Mutations in an antibody Fv designed against isochorismatase

The target was isochorismatase from Thiopseudomonas alkaliphila: MLMTAEQSLLLLIDMQDKLVAAVDQPQQLVANCQWLLKLSQLLKVPIAATEQYAKGIGPTVAALQPYLEQVTVVDKTVFSCLASADFSQHYPLAQYQQFVLCGIEAHACILQTALQLLAQNKQVFVVVDSISARQPQDTHYALQRMQQQGAVLVTKEMVGFEWLRDAKHPAFKTFSQEFLR

The starting Fv, numbered sequentially along each chain, was: VH: DVQLQESGPSLVKPSQTLSLTCSVTGDSVDNHKWSWIRKFPGNRLEYMGYVGYDDYTSYNPSLKSRISITRDTSKNQYYLDLNSVTTEDTATYYCANLPFDYWGQGTLVTVSA VL: DIVLTQSPATLSVTPGNSVSLSCRASQSIGIVLHWYQQKSHESPRLLIKYSSNLMSGIPSRFSGSGSGTDFTLSINSVETEDFGMYFCQQTFMKPFTFGGGTKLEIK

The two are predicted to dock like this:
Amino acid sequence: MLMTAEQSLLLLIDMQDKLVAAVDQPQQLVANCQWLLKLSQLLKVPIAATEQYAKGIGPTVAALQPYLEQVTVVDKTVFSCLASADFSQHYPLAQYQQFVLCGIEAHACILQTALQLLAQNKQVFVVVDSISARQPQDTHYALQRMQQQGAVLVTKEMVGFEWLRDAKHPAFKTFSQEFLR
Amino acid sequence: DVQLQESGPSLVKPSQTLSLTCSVTGDSVDNHKWSWIRKFPGNRLEYMGYVGYDDYTSYNPSLKSRISITRDTSKNQYYLDLNSVTTEDTATYYCANLPFDYWGQGTLVTVSA
Amino acid sequence: DIVLTQSPATLSVTPGNSVSLSCRASQSIGIVLHWYQQKSHESPRLLIKYSSNLMSGIPSRFSGSGSGTDFTLSINSVETEDFGMYFCQQTFMKPFTFGGGTKLEIK
């Protein structure tokens, strides 16, 4: 099943500065998450964002903050976003069919969120070039497990092309010029 | 229990900076995100912005970078600075946490020549 | 910005009767709408969060409902202590916004 802009929620998970500093390829991760946030703004796809225990860990990385100015970031202590009452009340599952996941960590908050979404019969798309963990092996096995349970592994450019669907889309020129360089 | 108290001038001249202090008791200012809200004549409420963990700030775009919200953990206070005020900034100013379950009493600030 | 329109602006009621206050959002906000009471010379008090979740210590005669764009605060058997201003607020997206308020007054 292709992603559609009308059914998608982009979910940015726990991209907090202190956590990001420790993961594999942190600069590329931030750049790719920024790319997805800009794409979601261009195509008017809703953005949800979470932070893990922000009181102790701190806020989302500064580079992503300009793209979250209108987003109410949900603070949580549970690992799955679905286990958070605040998240569930902010983003009721009934309103979204397709969940596009990026952020950290692949084997923790990403994995648990993905599997619980799948258990709720949602379509889950994991943007593999926009997730990370402290150890590449954890990312590798988390992706394998999510795929075995029915998650669809995609890259950020797949997200862009599937949401646009057509080179005649009004935003395609902007996408080609600013995102495909 | 957490208690909030606004303090500052009740009269400010146009083009000056409005500066207010919120004193927090009953908890550390480190433990919450802290906002300013104002109520204009005619009962219109406007969320102004907040300062949060690690001094992260988020401001209402309507204030066009005239606003600064800061905190001082050693004094257990946080602050509002609103630059270049006009008579349209006359309002009752409230401090509050996020998610808005603790509020101060409010302080009326009049902007007049 | 999300505009919240409250109606009526003023609602006159005899104690003991029930009332409903309306809040309408300019776009869908799911259930991310909160209700506040503000009495004269007091700060706002949070009554209900997320459309229907009654805060601890708030009398059960208060209830909330609605989702999407249309929300209602209901007060069953209004008491004299309930008179004052009522505001709705959305925190679905920034900037957070408030409705214009409904004044509940004695008839």

All structures and binding outcomes came from prediction, and none was measured.

The first mutant, VH Tyr53 to Ile with VL Ile31 to Val, came out far behind the starting design in the prediction. The tyrosine had rested against target Ala54 and Lys55, and VL Ile31 against target Gln89. The mutant could not be placed reliably, and the effects of its mutations could not be separated.

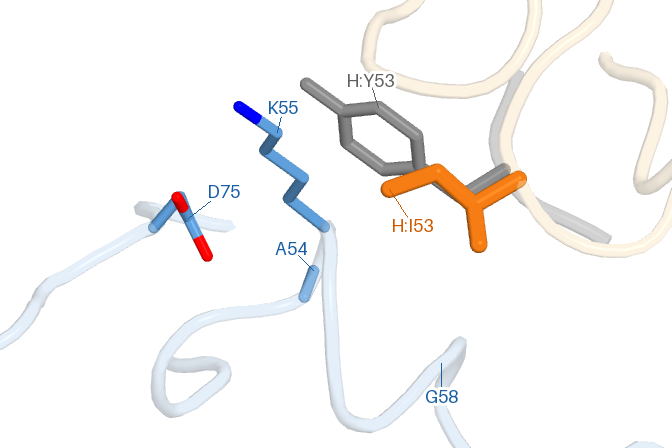
VH Tyr53 (gray) to Ile (orange), with target Ala54, Lys55, Gly58 and Asp75 in blue. Dashes in these pictures mark polar contacts in a single prediction; the description keeps to bonds found in a majority of the models.

VH Tyr56 to Thr with VL Lys94 to His underperformed in silico. Threonine kept the tyrosine's contact with target Pro59 but no longer touched or hydrogen-bonded to Gln65. Histidine preserved the main-chain hydrogen bond with target Gln70 but lost Glu69, and the VL Thr91 backbone lost its bond to target His90. Reduced packing at either mutated site may have been responsible.

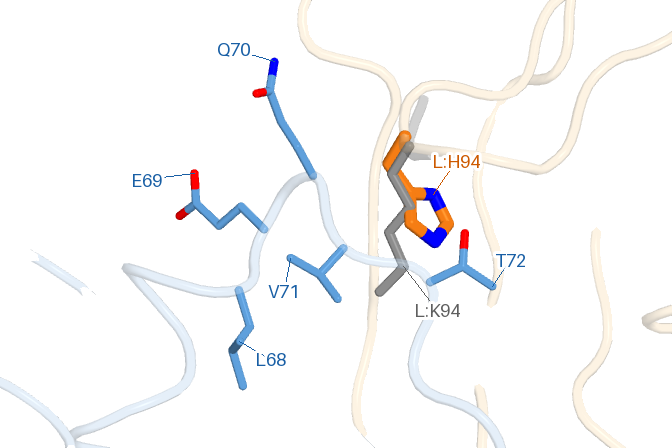
VL Lys94 to His, beside target Leu68 through Thr72.

Combining VH Tyr53 to Trp with VL Asn53 to Asp left the design far behind in the prediction. The mutations enlarged the ring beside target Ala54 and Lys55 and added a charge where the asparagine had only grazed target Gln89. No dependable complex emerged from which to read new contacts.

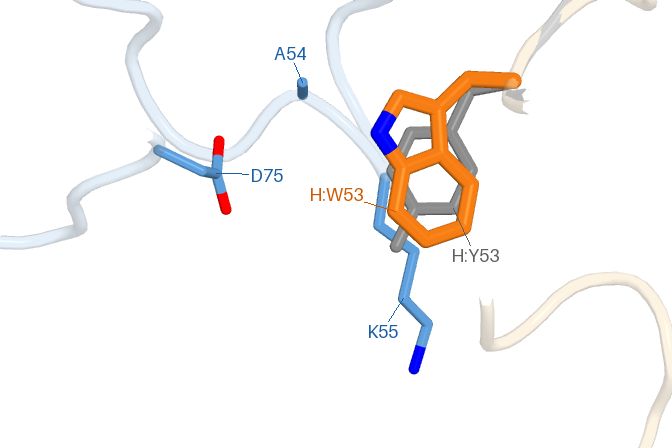
VH Tyr53 to Trp, with target Ala54, Lys55 and Asp75.

VH Tyr53 to Leu, made alone, underperformed severely in silico. This mutation sufficed to leave the binding mode uncertain. A flat ring can lie along the aliphatic part of a lysine, and branched leucine probably could not reproduce the tyrosine's fit against target Ala54 and Lys55.

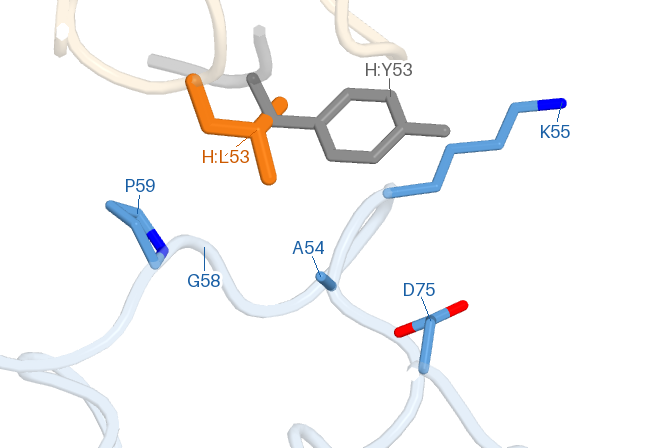
VH Tyr53 to Leu, with target Ala54, Lys55, Gly58, Pro59 and Asp75.

A mutant pairing VH Tyr53 to Trp with VL Phe92 to Val fell far behind in the prediction. VL Phe92 had hydrogen-bonded to target Thr72 through its backbone, but the new complex was too uncertain to interpret. The result was consistent with tryptophan fitting poorly at target Ala54 and Lys55, although that mutation was not isolated.

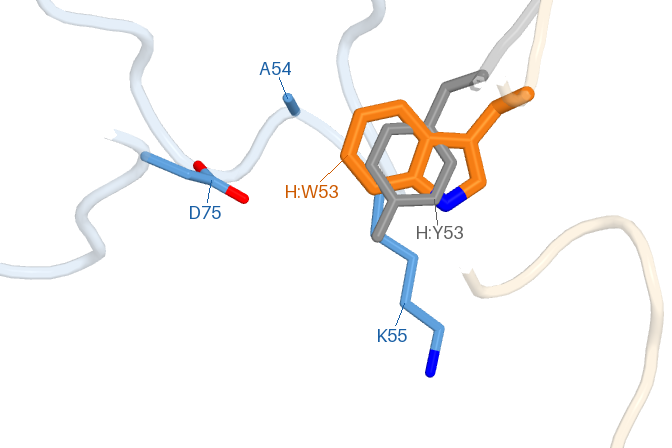
VH Tyr53 to Trp, overlaid on the earlier design's pose, with target Ala54, Lys55 and Asp75.

VH Tyr56 to Phe outperformed the starting design in silico and became the incumbent. The ring still lay against target Pro59 and Gln65, while the hydrogen bond to Gln65 disappeared, as did that between the VL Thr91 backbone and target His90. The site thus appeared to reward nonpolar packing and to have no need for the hydroxyl.

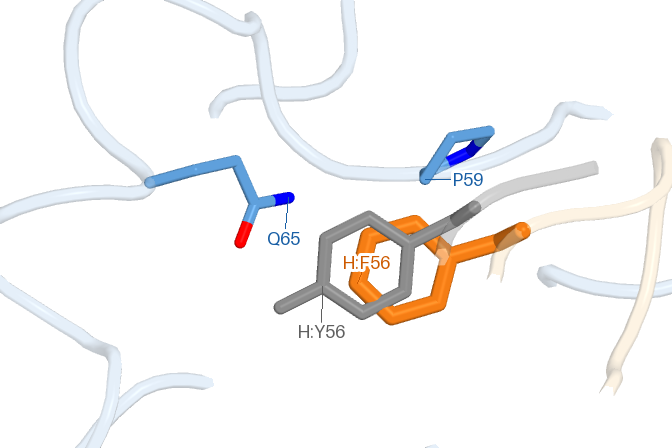
VH Tyr56 to Phe, with target Pro59 and Gln65.

VL Thr91 to Leu came out far behind the incumbent in the prediction. Both residues made the same backbone hydrogen bond to target Thr72, so the contacts did not explain the loss.

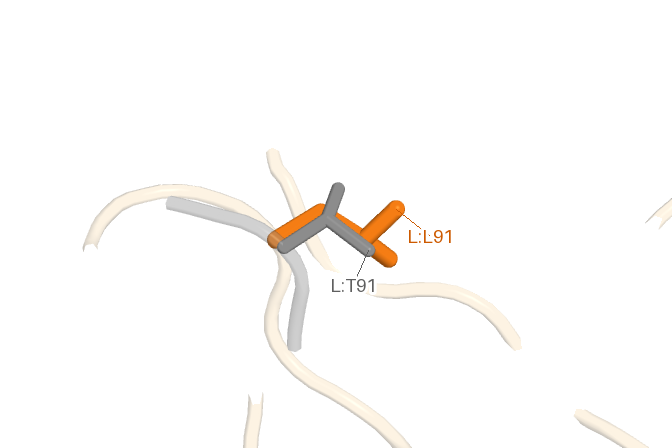
VL Thr91 to Leu, with no target residue near enough to be drawn.

Together, VL Val32 to Ile and VL Tyr50 to Trp underperformed by a wide margin in silico. Isoleucine added target Gln89 to the valine's contact with His90, and tryptophan reached beyond target Gln89 to Ala85 and Asp86. The extra bulk may have crowded this patch, though neither mutation could be blamed individually.

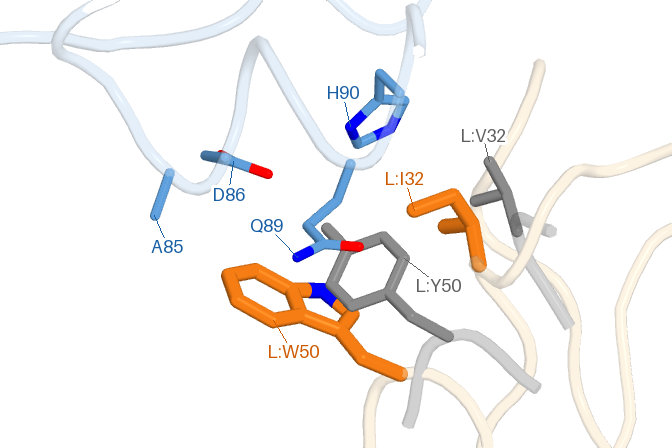
VL Tyr50 to Trp and Val32 to Ile, with target Ala85, Asp86, Gln89 and His90.

The prediction placed VH Asp30 to Trp with VH Asn31 to Asp behind the incumbent. Both original residues had only brushed target Lys55 in that design. The new Asp31 lay against the lysine and formed a salt bridge, whereas Trp30 found no steady partner. An unengaged tryptophan may have outweighed any benefit from the charge pair.

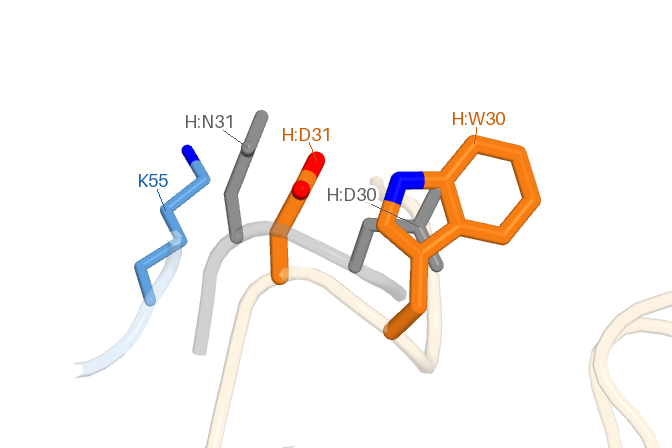
VH Asn31 to Asp and Asp30 to Trp, with target Lys55.

VH Tyr53 to Leu with VL Tyr50 to Leu greatly underperformed in silico. The rings that had met target Ala54 and Lys55 on one side and Gln89 on the other were removed, and no reliable arrangement was found. The VH mutation, already damaging alone, could have accounted for this.

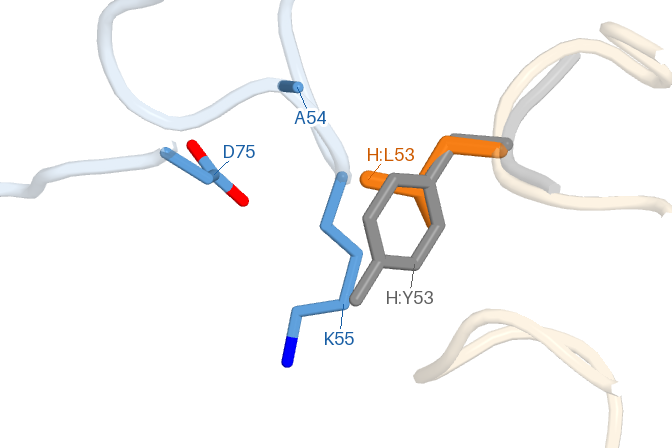
VH Tyr53 to Leu, overlaid on the earlier design's pose, with target Ala54, Lys55 and Asp75.

VL Phe92 to Thr came out behind in the prediction. In the incumbent, the phenylalanine leaned on target His90 while its backbone hydrogen-bonded to both Thr72 and His90. Threonine retained only the bond to Thr72, suggesting that the ring helped hold the loop against the histidine.

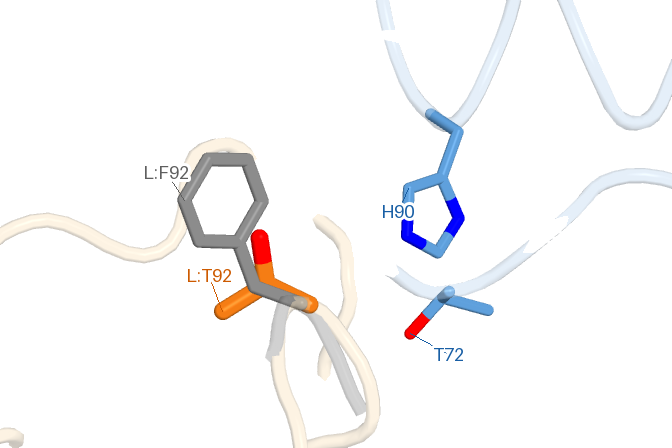
VL Phe92 to Thr, with target Thr72 and His90.

Mutating VL Phe92 to Ser likewise gave a design that underperformed in silico. The backbone bond to target Thr72 survived, and contact with His90 was again lost. Small polar side chains apparently could not replace the aromatic surface.

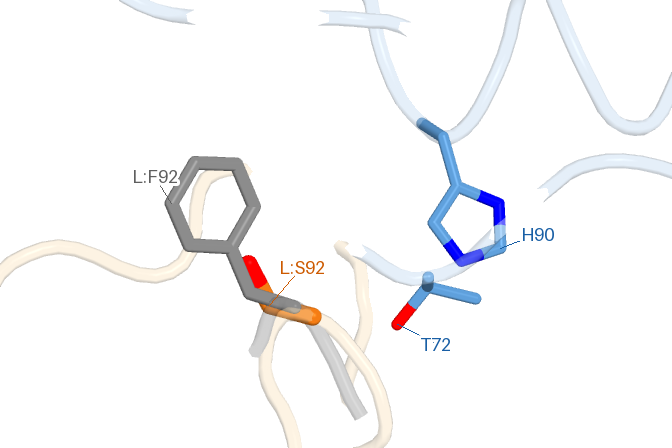
VL Phe92 to Ser, with target Thr72 and His90.

VL Gly30 to His came out ahead in the prediction and was carried forward. Glycine, lacking a side chain, had scarcely reached target Gln95. Histidine settled against target Pro92, Gln95 and Tyr96 and hydrogen-bonded to the backbone of target His90. Its ring, both flat and polar, probably suited a largely unused patch offering packing surface beside an available main-chain group.

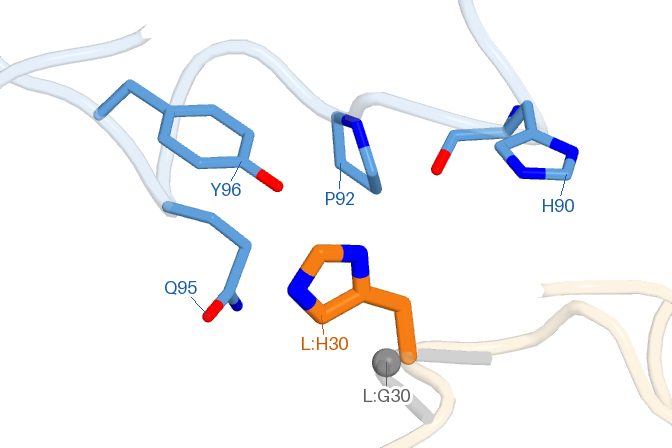
VL Gly30 to His, with target His90, Pro92, Gln95 and Tyr96.

VL Ile31 to Thr with VL Tyr50 to Gly outperformed that incumbent in silico, and both mutations were kept. The old side chains had each pressed on target Gln89. Threonine now only skimmed it, but the Gly50 backbone hydrogen-bonded to it and VL Val32 gained contact with it. Removing bulk may have let the glutamine approach the main chain, although the credit could not be divided.

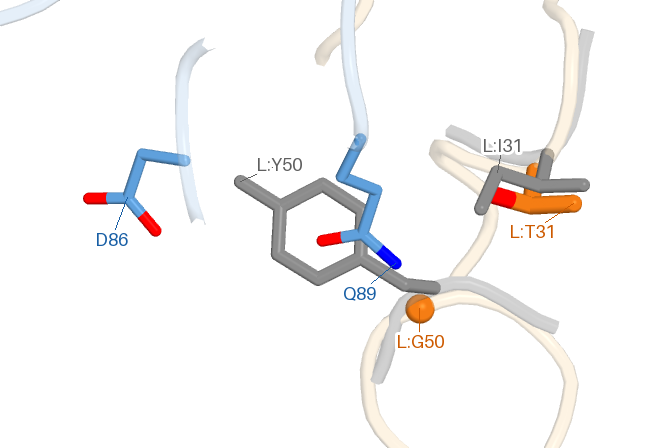
VL Tyr50 to Gly and Ile31 to Thr, with target Asp86 and Gln89.

VH Asn31 to Trp finished far behind the incumbent in the prediction. Asparagine and tryptophan both lay against target Lys55, so the larger residue gained no partner, and the contacts left the drop unexplained.

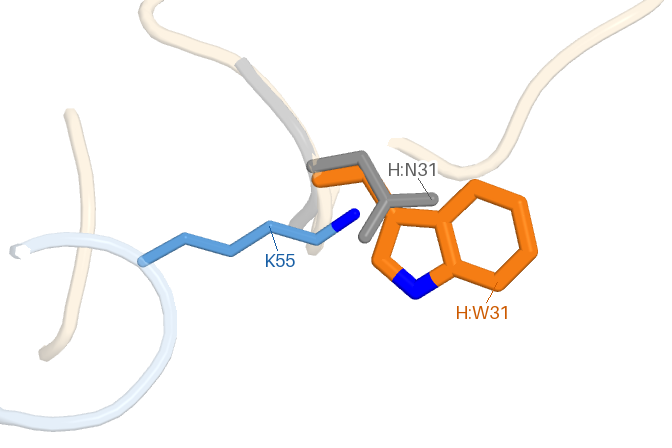
VH Asn31 to Trp, with target Lys55.

VH Phe56 to Met performed about level with the incumbent in silico and was not adopted. Methionine covered target Pro59 and Gln65 as phenylalanine had, suggesting that nonpolar reach mattered more here than aromaticity.

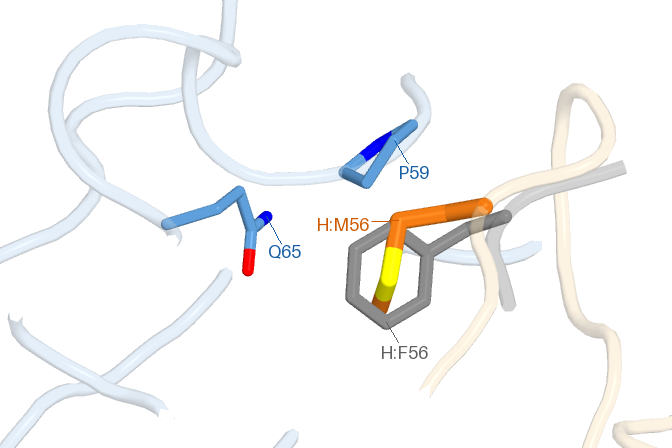
VH Phe56 to Met, with target Pro59 and Gln65.

VH Asp54 to Ser left the prediction essentially unchanged, and the incumbent stayed. Aspartate had formed a salt bridge with target Lys18 and rested on Pro59, whereas serine made only glancing contact with Gly58 and Pro59. The bridge seemed to contribute little, perhaps because pairing charges costs them favorable interactions with water.

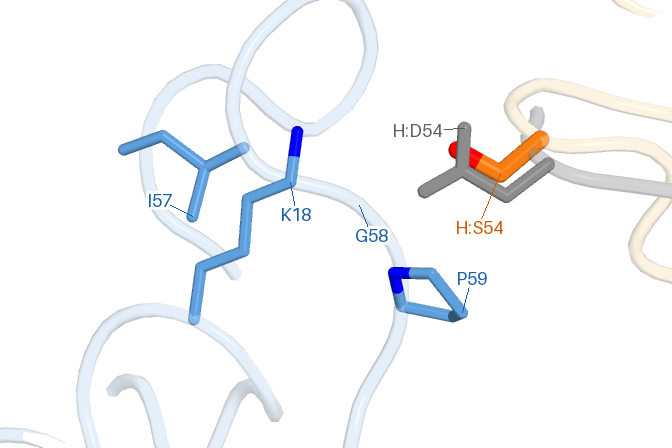
VH Asp54 to Ser, with target Lys18, Ile57, Gly58 and Pro59.

The best design overall carried VH Tyr56 to Phe, VL Gly30 to His, VL Ile31 to Thr and VL Tyr50 to Gly. It came out far ahead of the start in the prediction, with a confidently modelled interface.

Its sequence was: VH: DVQLQESGPSLVKPSQTLSLTCSVTGDSVDNHKWSWIRKFPGNRLEYMGYVGYDDFTSYNPSLKSRISITRDTSKNQYYLDLNSVTTEDTATYYCANLPFDYWGQGTLVTVSA VL: DIVLTQSPATLSVTPGNSVSLSCRASQSIHTVLHWYQQKSHESPRLLIKGSSNLMSGIPSRFSGSGSGTDFTLSINSVETEDFGMYFCQQTFMKPFTFGGGTKLEIK

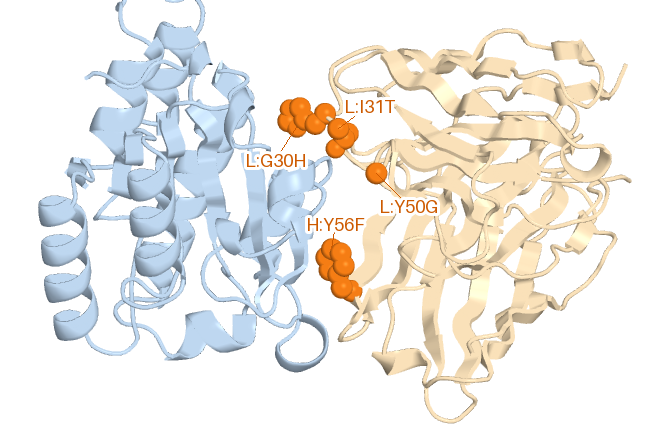
The final complex, with the target pale blue, the Fv pale orange and side chains differing from the start as orange spheres.

In VH, the predictions favored tyrosine at position 53 against target Ala54 and Lys55, and a sizeable nonpolar residue, Phe or Met, at position 56 against target Pro59 and Gln65. In VL, they favored histidine at position 30 against target His90, Pro92, Gln95 and Tyr96, and phenylalanine at position 92 against target His90. Around target Gln89 they preferred the compact combination of VL Thr31, Val32 and Gly50. The favored interface also retained backbone hydrogen bonds from VL Thr91 and Phe92 to target Thr72, and from VL Lys94 to target Gln70.

The predictions disfavored every mutant replacing VH Tyr53, as well as tryptophan at VH 31, leucine at VL 91, small polar residues at VL 92, and joint enlargement of VL 32 and 50. They showed no clear preference for the salt bridge at VH 54, and additional contacts alone did not ensure better predicted binding.